Designing a minibinder against 4-carboxymuconolactone decarboxylase

The site on 4-carboxymuconolactone decarboxylase from Rhodobacterales posed a problem of mixed chemistry. Its helices presented arginines close to acidic side chains, with small alanines in between. A binder had to accommodate both signs of charge while covering nonpolar patches that offered little to grip.

Target sequence: MSERMKQGMATRRRVLGNAHVDRAEAAKDGFDAPFQEMITEAAWGHVWSRGTITDRERSMLTIALLAGLGNDAELALHVRATANTGASREDVLEALMHVAIYAGVPRANHAIGIAKRTFEEMGAA

Starting binder, 77 residues: DLREFILRMLEDAKRIAKELRDAGVAGPQYSDEEFLSRATDFITDYVYNEREKNPDLSYEELLRIAAEKVRKVFRRR

Folding the sequences together gives this model.
Amino acid sequence: MSERMKQGMATRRRVLGNAHVDRAEAAKDGFDAPFQEMITEAAWGHVWSRGTITDRERSMLTIALLAGLGNDAELALHVRATANTGASREDVLEALMHVAIYAGVPRANHAIGIAKRTFEEMGAA
Amino acid sequence: DLREFILRMLEDAKRIAKELRDAGVAGPQYSDEEFLSRATDFITDYVYNEREKNPDLSYEELLRIAAEKVRKVFRRR
């Protein structure tokens, strides 16, 4: 395993949590393994492992992009990840207010619904 | 083997989520697809994390507790 891949996996576990990563690794097979390895190295090793901005700031950016693109499942995942990255509920709301201005109020309102449900589920765990 | 445990847990969590959907657990704020996905994630996260914290609880007990939490969390507000 390359050093970048080792760093990528460590960062992925730090941000998304061991439960999520262990599930993804268990589900990985010969078809998608090359893609999952490339993304682990690229997204987590090259981008998320940079120190220029914090995990908190990266969470806010990621949440805003996913909300604006309408990717509900990934949005929920990254709202859960705020428990690890340090983005507060208030930070998430601030990110979604930006989505309202630059991607549209209906998109932001939908994303707020997802965030609310996700926070409630996190509190019950 | 951890991989085998994870795959068993995922299969059981999906089965339980379907049973709960069929029992009408999900409030109207959840589509069927959203409920099945989120409930499965909730159950697997709970069982994965709690098995270390509560070693005296059996796997089946952890599943039952997770299901009861789903009944409370995902219901109508």

The binder had three helices. The first lay against the target's D22, R23 and A26, the third against its E121 and A124, and the second spanned both regions. Each trial made one or two substitutions in the parent, meaning the best design up to that point. All structures and changes in binding described here came from computation, and none from measurement.

Trial 1. Substituting R to Y at position 38 and Y to F at position 48 sharply decreased predicted affinity. In the parent, binder R38 made a salt bridge with the target's E121 and a hydrogen bond to T118, while binder Y48 packed on the target's N18, A19 and D22 and hydrogen-bonded to D22. The variant could not be placed reliably on the target. A charge and a hydroxyl disappeared together, so this trial could not separate their effects.

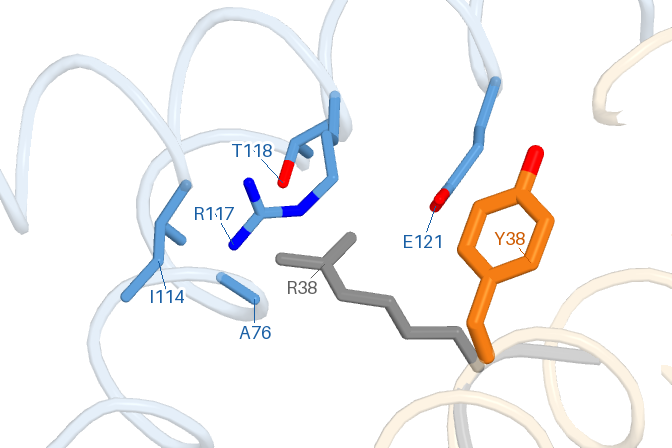
R to Y at position 38, with the variant laid onto the parent's pose, showing the old side chain in gray, the new one in orange and target residues including T118 and E121 in blue. In every panel, a dashed line is a polar contact in that particular model; a bond that most other predictions lack is treated as absent in the text.

Trial 2. With Y to E at position 30 and R to F at position 38, the design ranked far worse. Binder Y30 had packed on the target's R117 and hydrogen-bonded to E121, so both substitutions removed partners of that glutamate. Again no trustworthy pose emerged. An aromatic ring at position 38 was common to both trials so far, but each time it had a companion substitution.

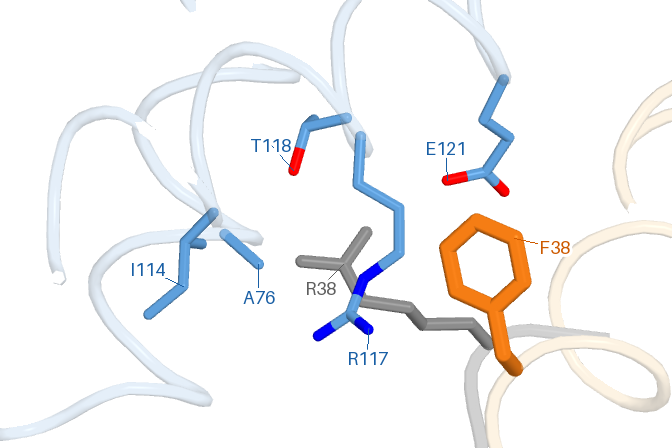
R to F at position 38, with the target's R117, T118 and E121.

Trial 3. Y to S at position 48 was predicted to destabilize the complex. Where tyrosine had covered the target's N18, A19 and D22, serine only grazed A19. Serine also has a hydroxyl, but it was probably too short to deliver it to D22.

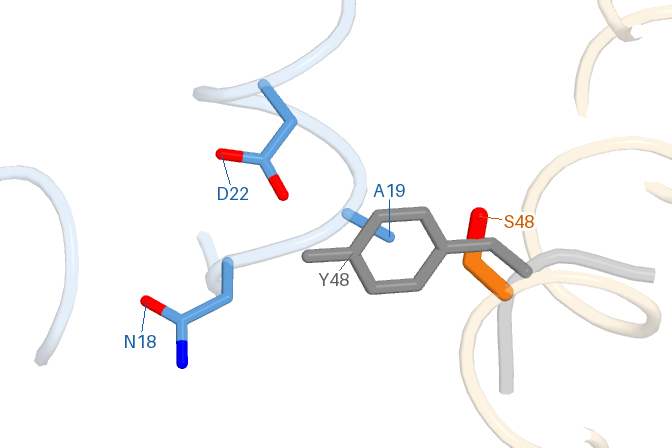
Y to S at position 48, with the target's N18, A19 and D22.

Trial 4. Predicted affinity was lower after E to K at position 34. The glutamate's salt bridge with the target's R117 gave way to two positive charges close together, a likely source of repulsion. The binder also lost the salt bridge from its D41 to the target's R80, and the packing of its F42 on E121.

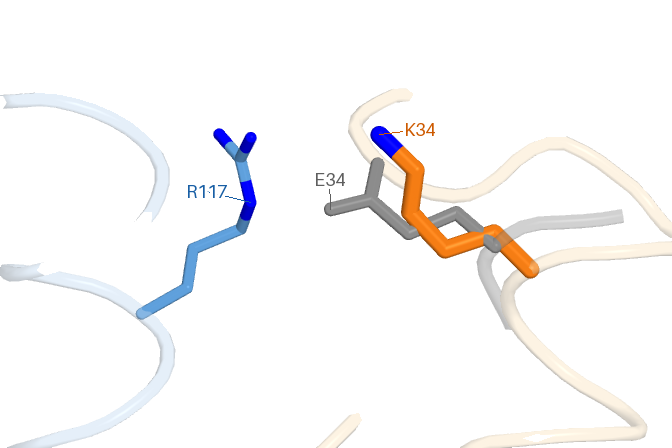
E to K at position 34, with the target's R117.

Trial 5. K to R at position 69 ranked worse. Both side chains, on the binder's third helix, hydrogen-bonded to the backbone of the target's A124. With charge and contact preserved, the interface offered no evident explanation.

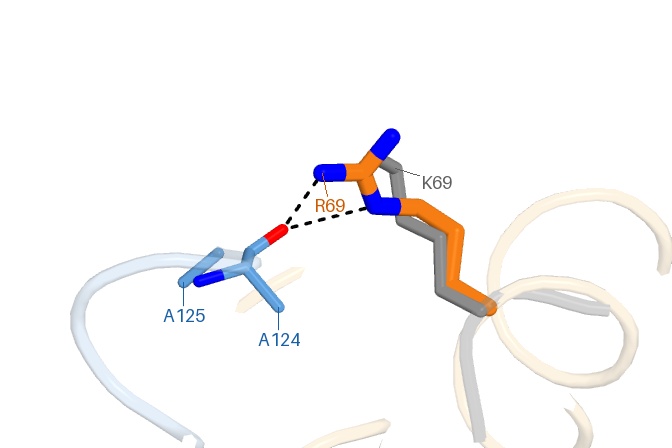
K to R at position 69, with the target's A124 and A125.

Trial 6. R to M at position 3 was expected to reduce affinity. Methionine still packed on the target's A26, but it could not donate arginine's hydrogen bond to that residue's backbone. Binder I6 also lost its packing on the target's R23. The polar tip of the arginine may have helped hold the first helix in place.

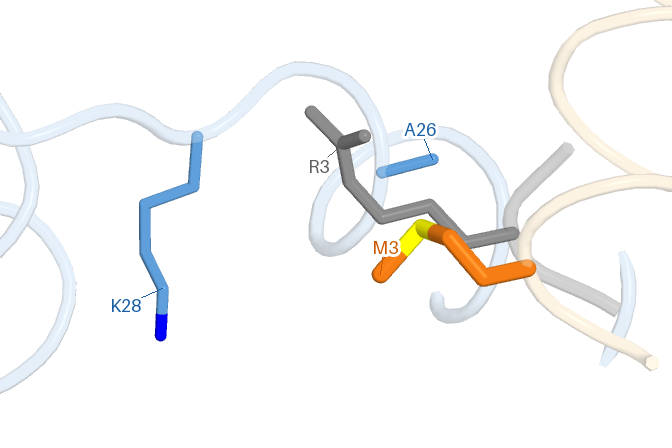
R to M at position 3, with the target's A26 and K28.

Trial 7. Combining L to F at position 10 with E to D at position 34 decreased predicted affinity. Binder L10 had made no consistent contact, whereas phenylalanine packed on the target's R23. Aspartate at position 34 kept the salt bridge with the target's R117. These contacts did not account for the decline, and neither substitution was tested alone.

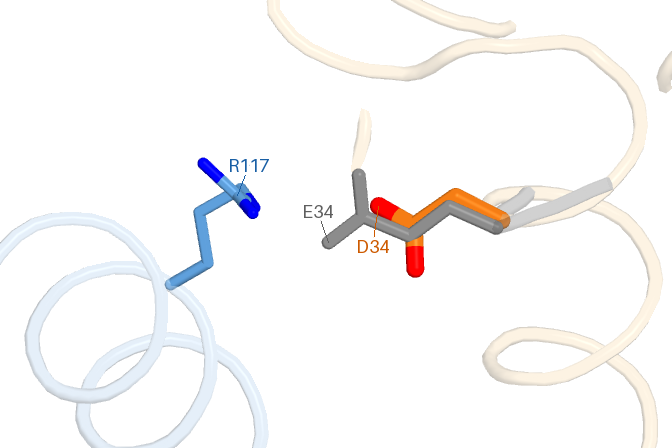
E to D at position 34, with the target's R117.

Trial 8. E to D at position 34, together with F to H at position 42, gave a lower predicted affinity. This time the aspartate made no lasting contact, suggesting that the shorter acid reached the target's R117 less dependably. Binder F42 had packed on the target's E121, A124 and A125. Histidine packed on E121 and hydrogen-bonded to it, but left the two alanines. Either loss could have contributed.

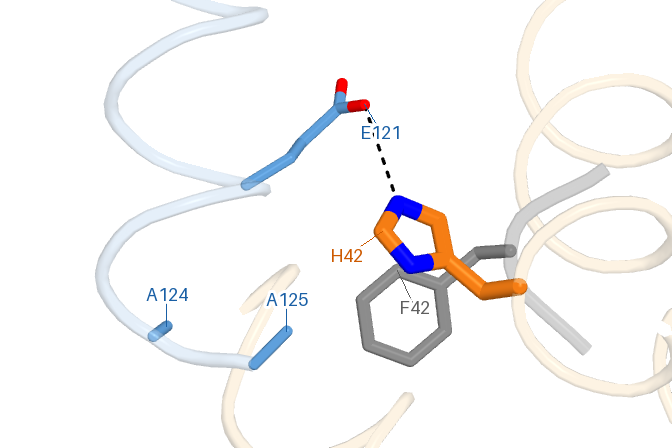
F to H at position 42, with the target's E121, A124 and A125.

Trial 9. E to L at position 34 was predicted to destabilize the complex. Leucine gave up the salt bridge with the target's R117 and merely brushed D72. Unlike the lysine of trial 4, it added no positive charge, so losing the ion pair appeared to be costly in itself.

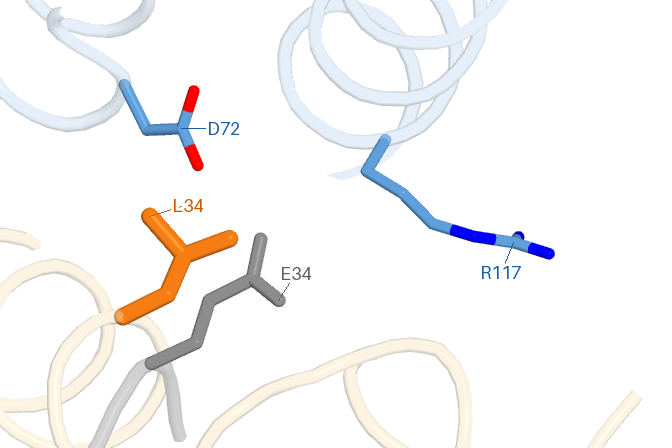
E to L at position 34, with the target's D72 and R117.

Trial 10. Made alone, Y to F at position 48 caused a large decrease in predicted affinity. The variant had no dependable pose, although it lacked only the hydroxyl that had bonded to the target's D22. That bond was therefore probably important, though the contacts did not explain why phenylalanine fared worse than serine. This substitution could by itself have accounted for trial 1.

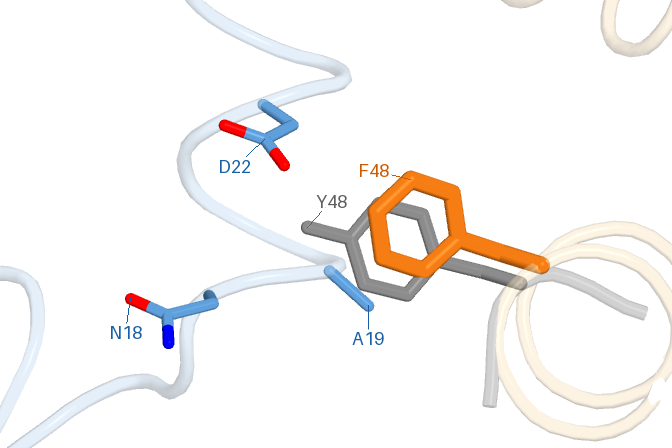
Y to F at position 48, with the target's N18, A19 and D22.

Trial 11. On its own, Y to E at position 30 ranked worse. Glutamate formed no stable contact, giving up tyrosine's packing on the target's R117 and its hydrogen bond to E121. Nearby, binder E34 lost its salt bridge and approached the like-charged D72 of the target, while binder R38 lost its hydrogen bond to T118. The tyrosine seemed to organize this polar cluster. The decline was milder than in trial 2, implying that phenylalanine at position 38 had added to the damage there.

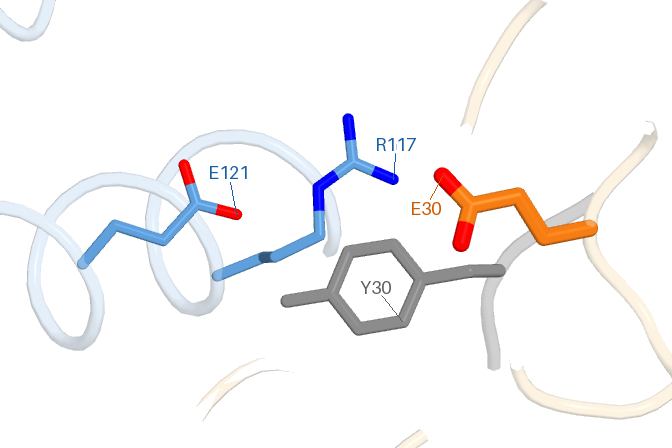
Y to E at position 30, with the target's R117 and E121.

Trial 12. Predicted affinity was much lower with Y to W at position 48 and K to R at position 69. No reliable pose was found, leaving it unknown whether the parent's hydrogen bonds to the target's D22 and A124 could persist. The arginine alone had cost less in trial 5, which suggested that tryptophan was a poor stand-in for tyrosine, perhaps because of its bulk and differently placed donor.

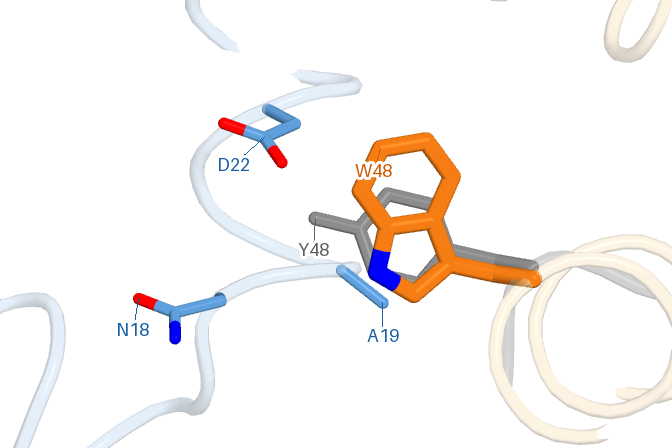
Y to W at position 48, with the target's N18, A19 and D22.

Trial 13. L to D at position 10 with T to Y at position 44 increased predicted affinity. Unlike leucine, the aspartate engaged the target's R23, through packing and a salt bridge. Threonine had packed on and hydrogen-bonded to R23. Tyrosine kept the packing, extended it to the target's A19 and hydrogen-bonded to the A19 backbone. Binder D45 lost its salt bridge with R23, so that arginine had in effect changed partners. The gain could not be divided between the substitutions, and both were carried into the new parent.

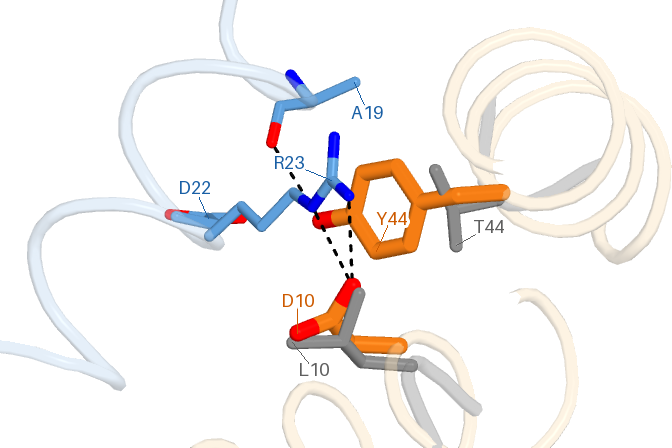
T to Y at position 44 and L to D at position 10, with the target's A19, D22 and R23.

Trial 14. R to K at position 38 and D to E at position 41 were together predicted to stabilize the complex. Lysine kept the bonds to the target's T118 and E121 and packed on E121. It remained near the like-charged R117 but, unlike arginine, was not close to R80. Glutamate at position 41 kept the salt bridge with the target's R80 and dropped the one with R23. Elsewhere, binder Q29 and Y30 gained packing, while F42 lost some and K69 lost its hydrogen bond. Less crowding of positive charge may have helped, though neither substitution was isolated. This variant became the parent.

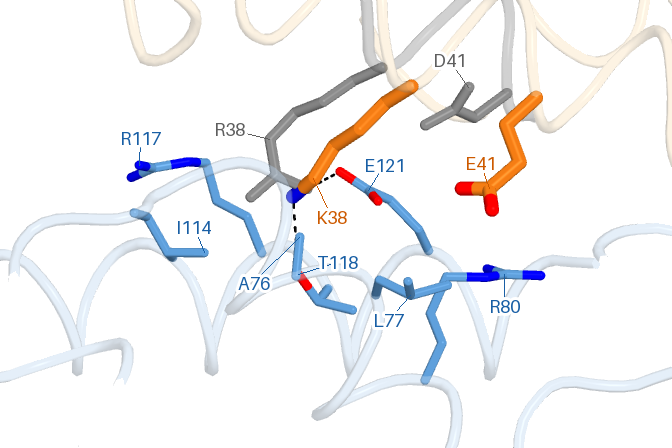
R to K at position 38 and D to E at position 41, with target residues including R80, R117, T118 and E121.

Trial 15. The pairing of Y to T at position 44 and D to N at position 45 ranked far worse. Threonine still packed on the target's R23, but lacked tyrosine's packing on A19 and its hydrogen bonds to the backbone of A19 and R23. Asparagine packed on A19, which aspartate had only skimmed. Binder D10, Q29 and F42 each lost some packing as well. The result was consistent with an important role for the tyrosine, although removing the charge at position 45 could also have mattered.

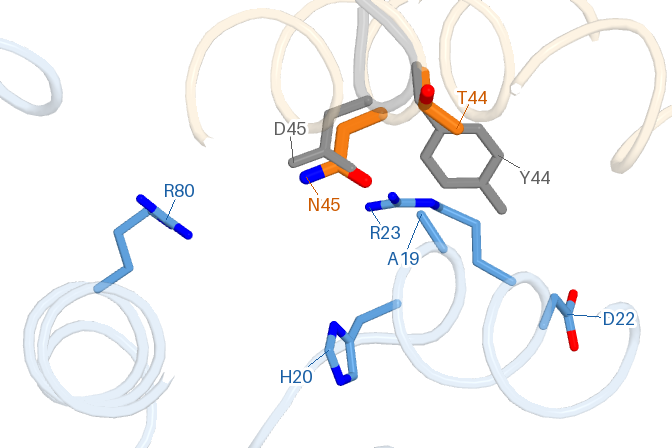
Y to T at position 44 and D to N at position 45, with target residues including A19 and R23.

Trial 16. E to W at position 41 was expected to enhance affinity. The salt bridge with the target's R80 was replaced by packing on A19, H20 and R80. A broad indole ring can lie against an arginine while covering neighboring surface, which plausibly outweighed an ion pair competing with water. The tryptophan was retained in the next parent.

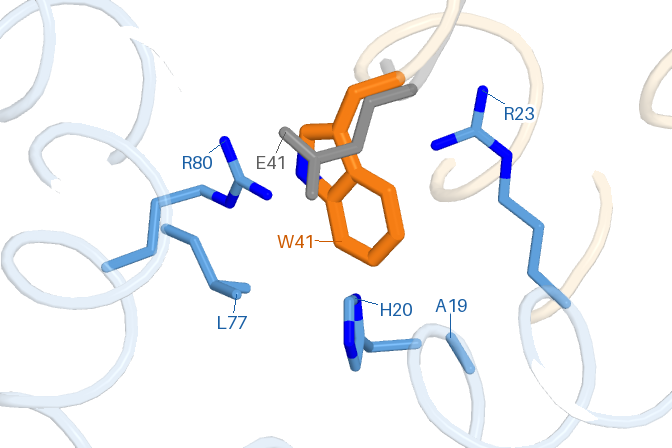
E to W at position 41, with target residues including A19, H20 and R80.

Trial 17. R to Y at position 3 plus F to Y at position 42 lowered predicted affinity. At position 3, tyrosine packed on the target's E25 and A26 but, like methionine earlier, lacked the backbone hydrogen bond. At position 42, packing on the target's A124 and A125 dwindled to glancing contact, perhaps because the added hydroxyl suited the alanines poorly. Either substitution could have been responsible.

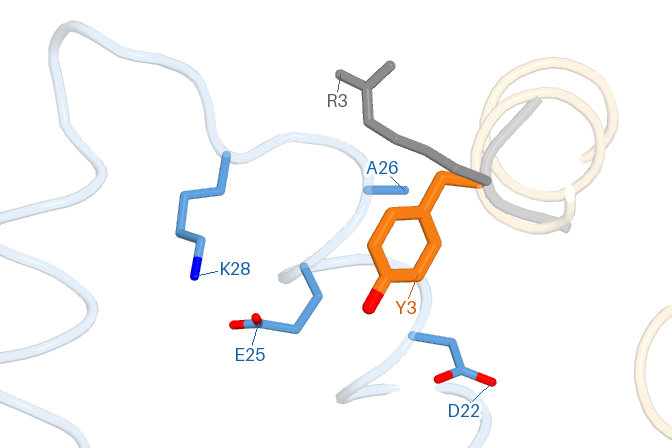
R to Y at position 3, with the target's D22, E25, A26 and K28.

Trial 18. Y to I at position 48 ranked worse. Isoleucine made only faint contact with the target's A19 and D22, losing tyrosine's packing and hydrogen bond. A branched hydrocarbon apparently offered neither the reach nor the polar tip that this spot favored.

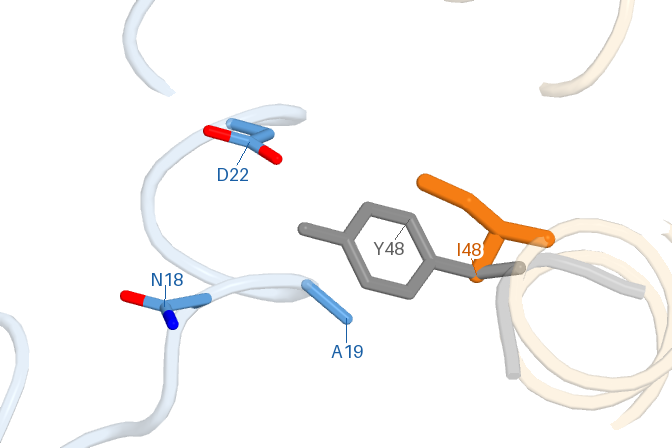
Y to I at position 48, with the target's N18, A19 and D22.

The best design overall came from trial 16. It carried D10, K38, W41 and Y44, ranked far better than the starting binder and had a confidently predicted interface.

Final sequence: DLREFILRMDEDAKRIAKELRDAGVAGPQYSDEEFLSKATWFIYDYVYNEREKNPDLSYEELLRIAAEKVRKVFRRR

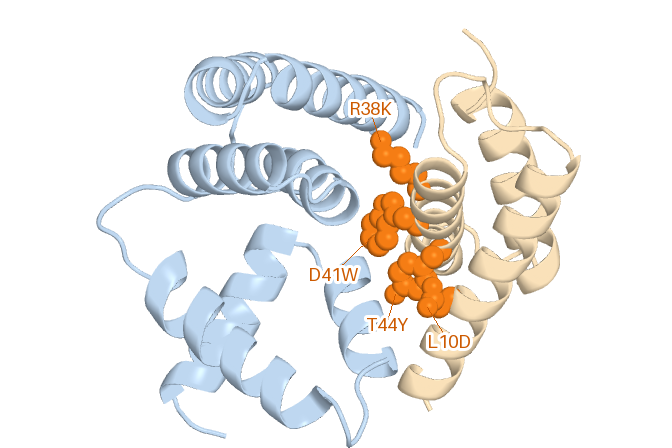
The whole final complex, with the target in pale blue, the binder in pale orange and the side chains that differ from the start as orange spheres.

Around the target's A19, D22, R23 and R80, the predictions favored aromatic side chains with specific roles. Binder position 48 needed tyrosine to pack and to hydrogen-bond to D22, and position 41 did better with tryptophan than with glutamate. Tyrosine at position 44 and aspartate at position 10 were favored as a pair around R23. Close by, arginine at position 3 supplied a hydrogen bond to the backbone of the target's A26.

Around the target's R117 and E121, the predictions favored complementary polar groups: tyrosine at binder position 30, glutamate at 34 and a positive side chain at 38, where lysine was adopted alongside another substitution. Phenylalanine at 42 covered the target's terminal alanines, and lysine was preferred to arginine at 69.

The predictions argued against replacing binder Y48, even with another aromatic residue, against removing or reversing the charge at 34, and against giving up the hydrogen bonds at 3 and 30. Aromatic residues at 38 and more polar rings at 42 also looked unfavorable, although they were tested only in combination with other substitutions.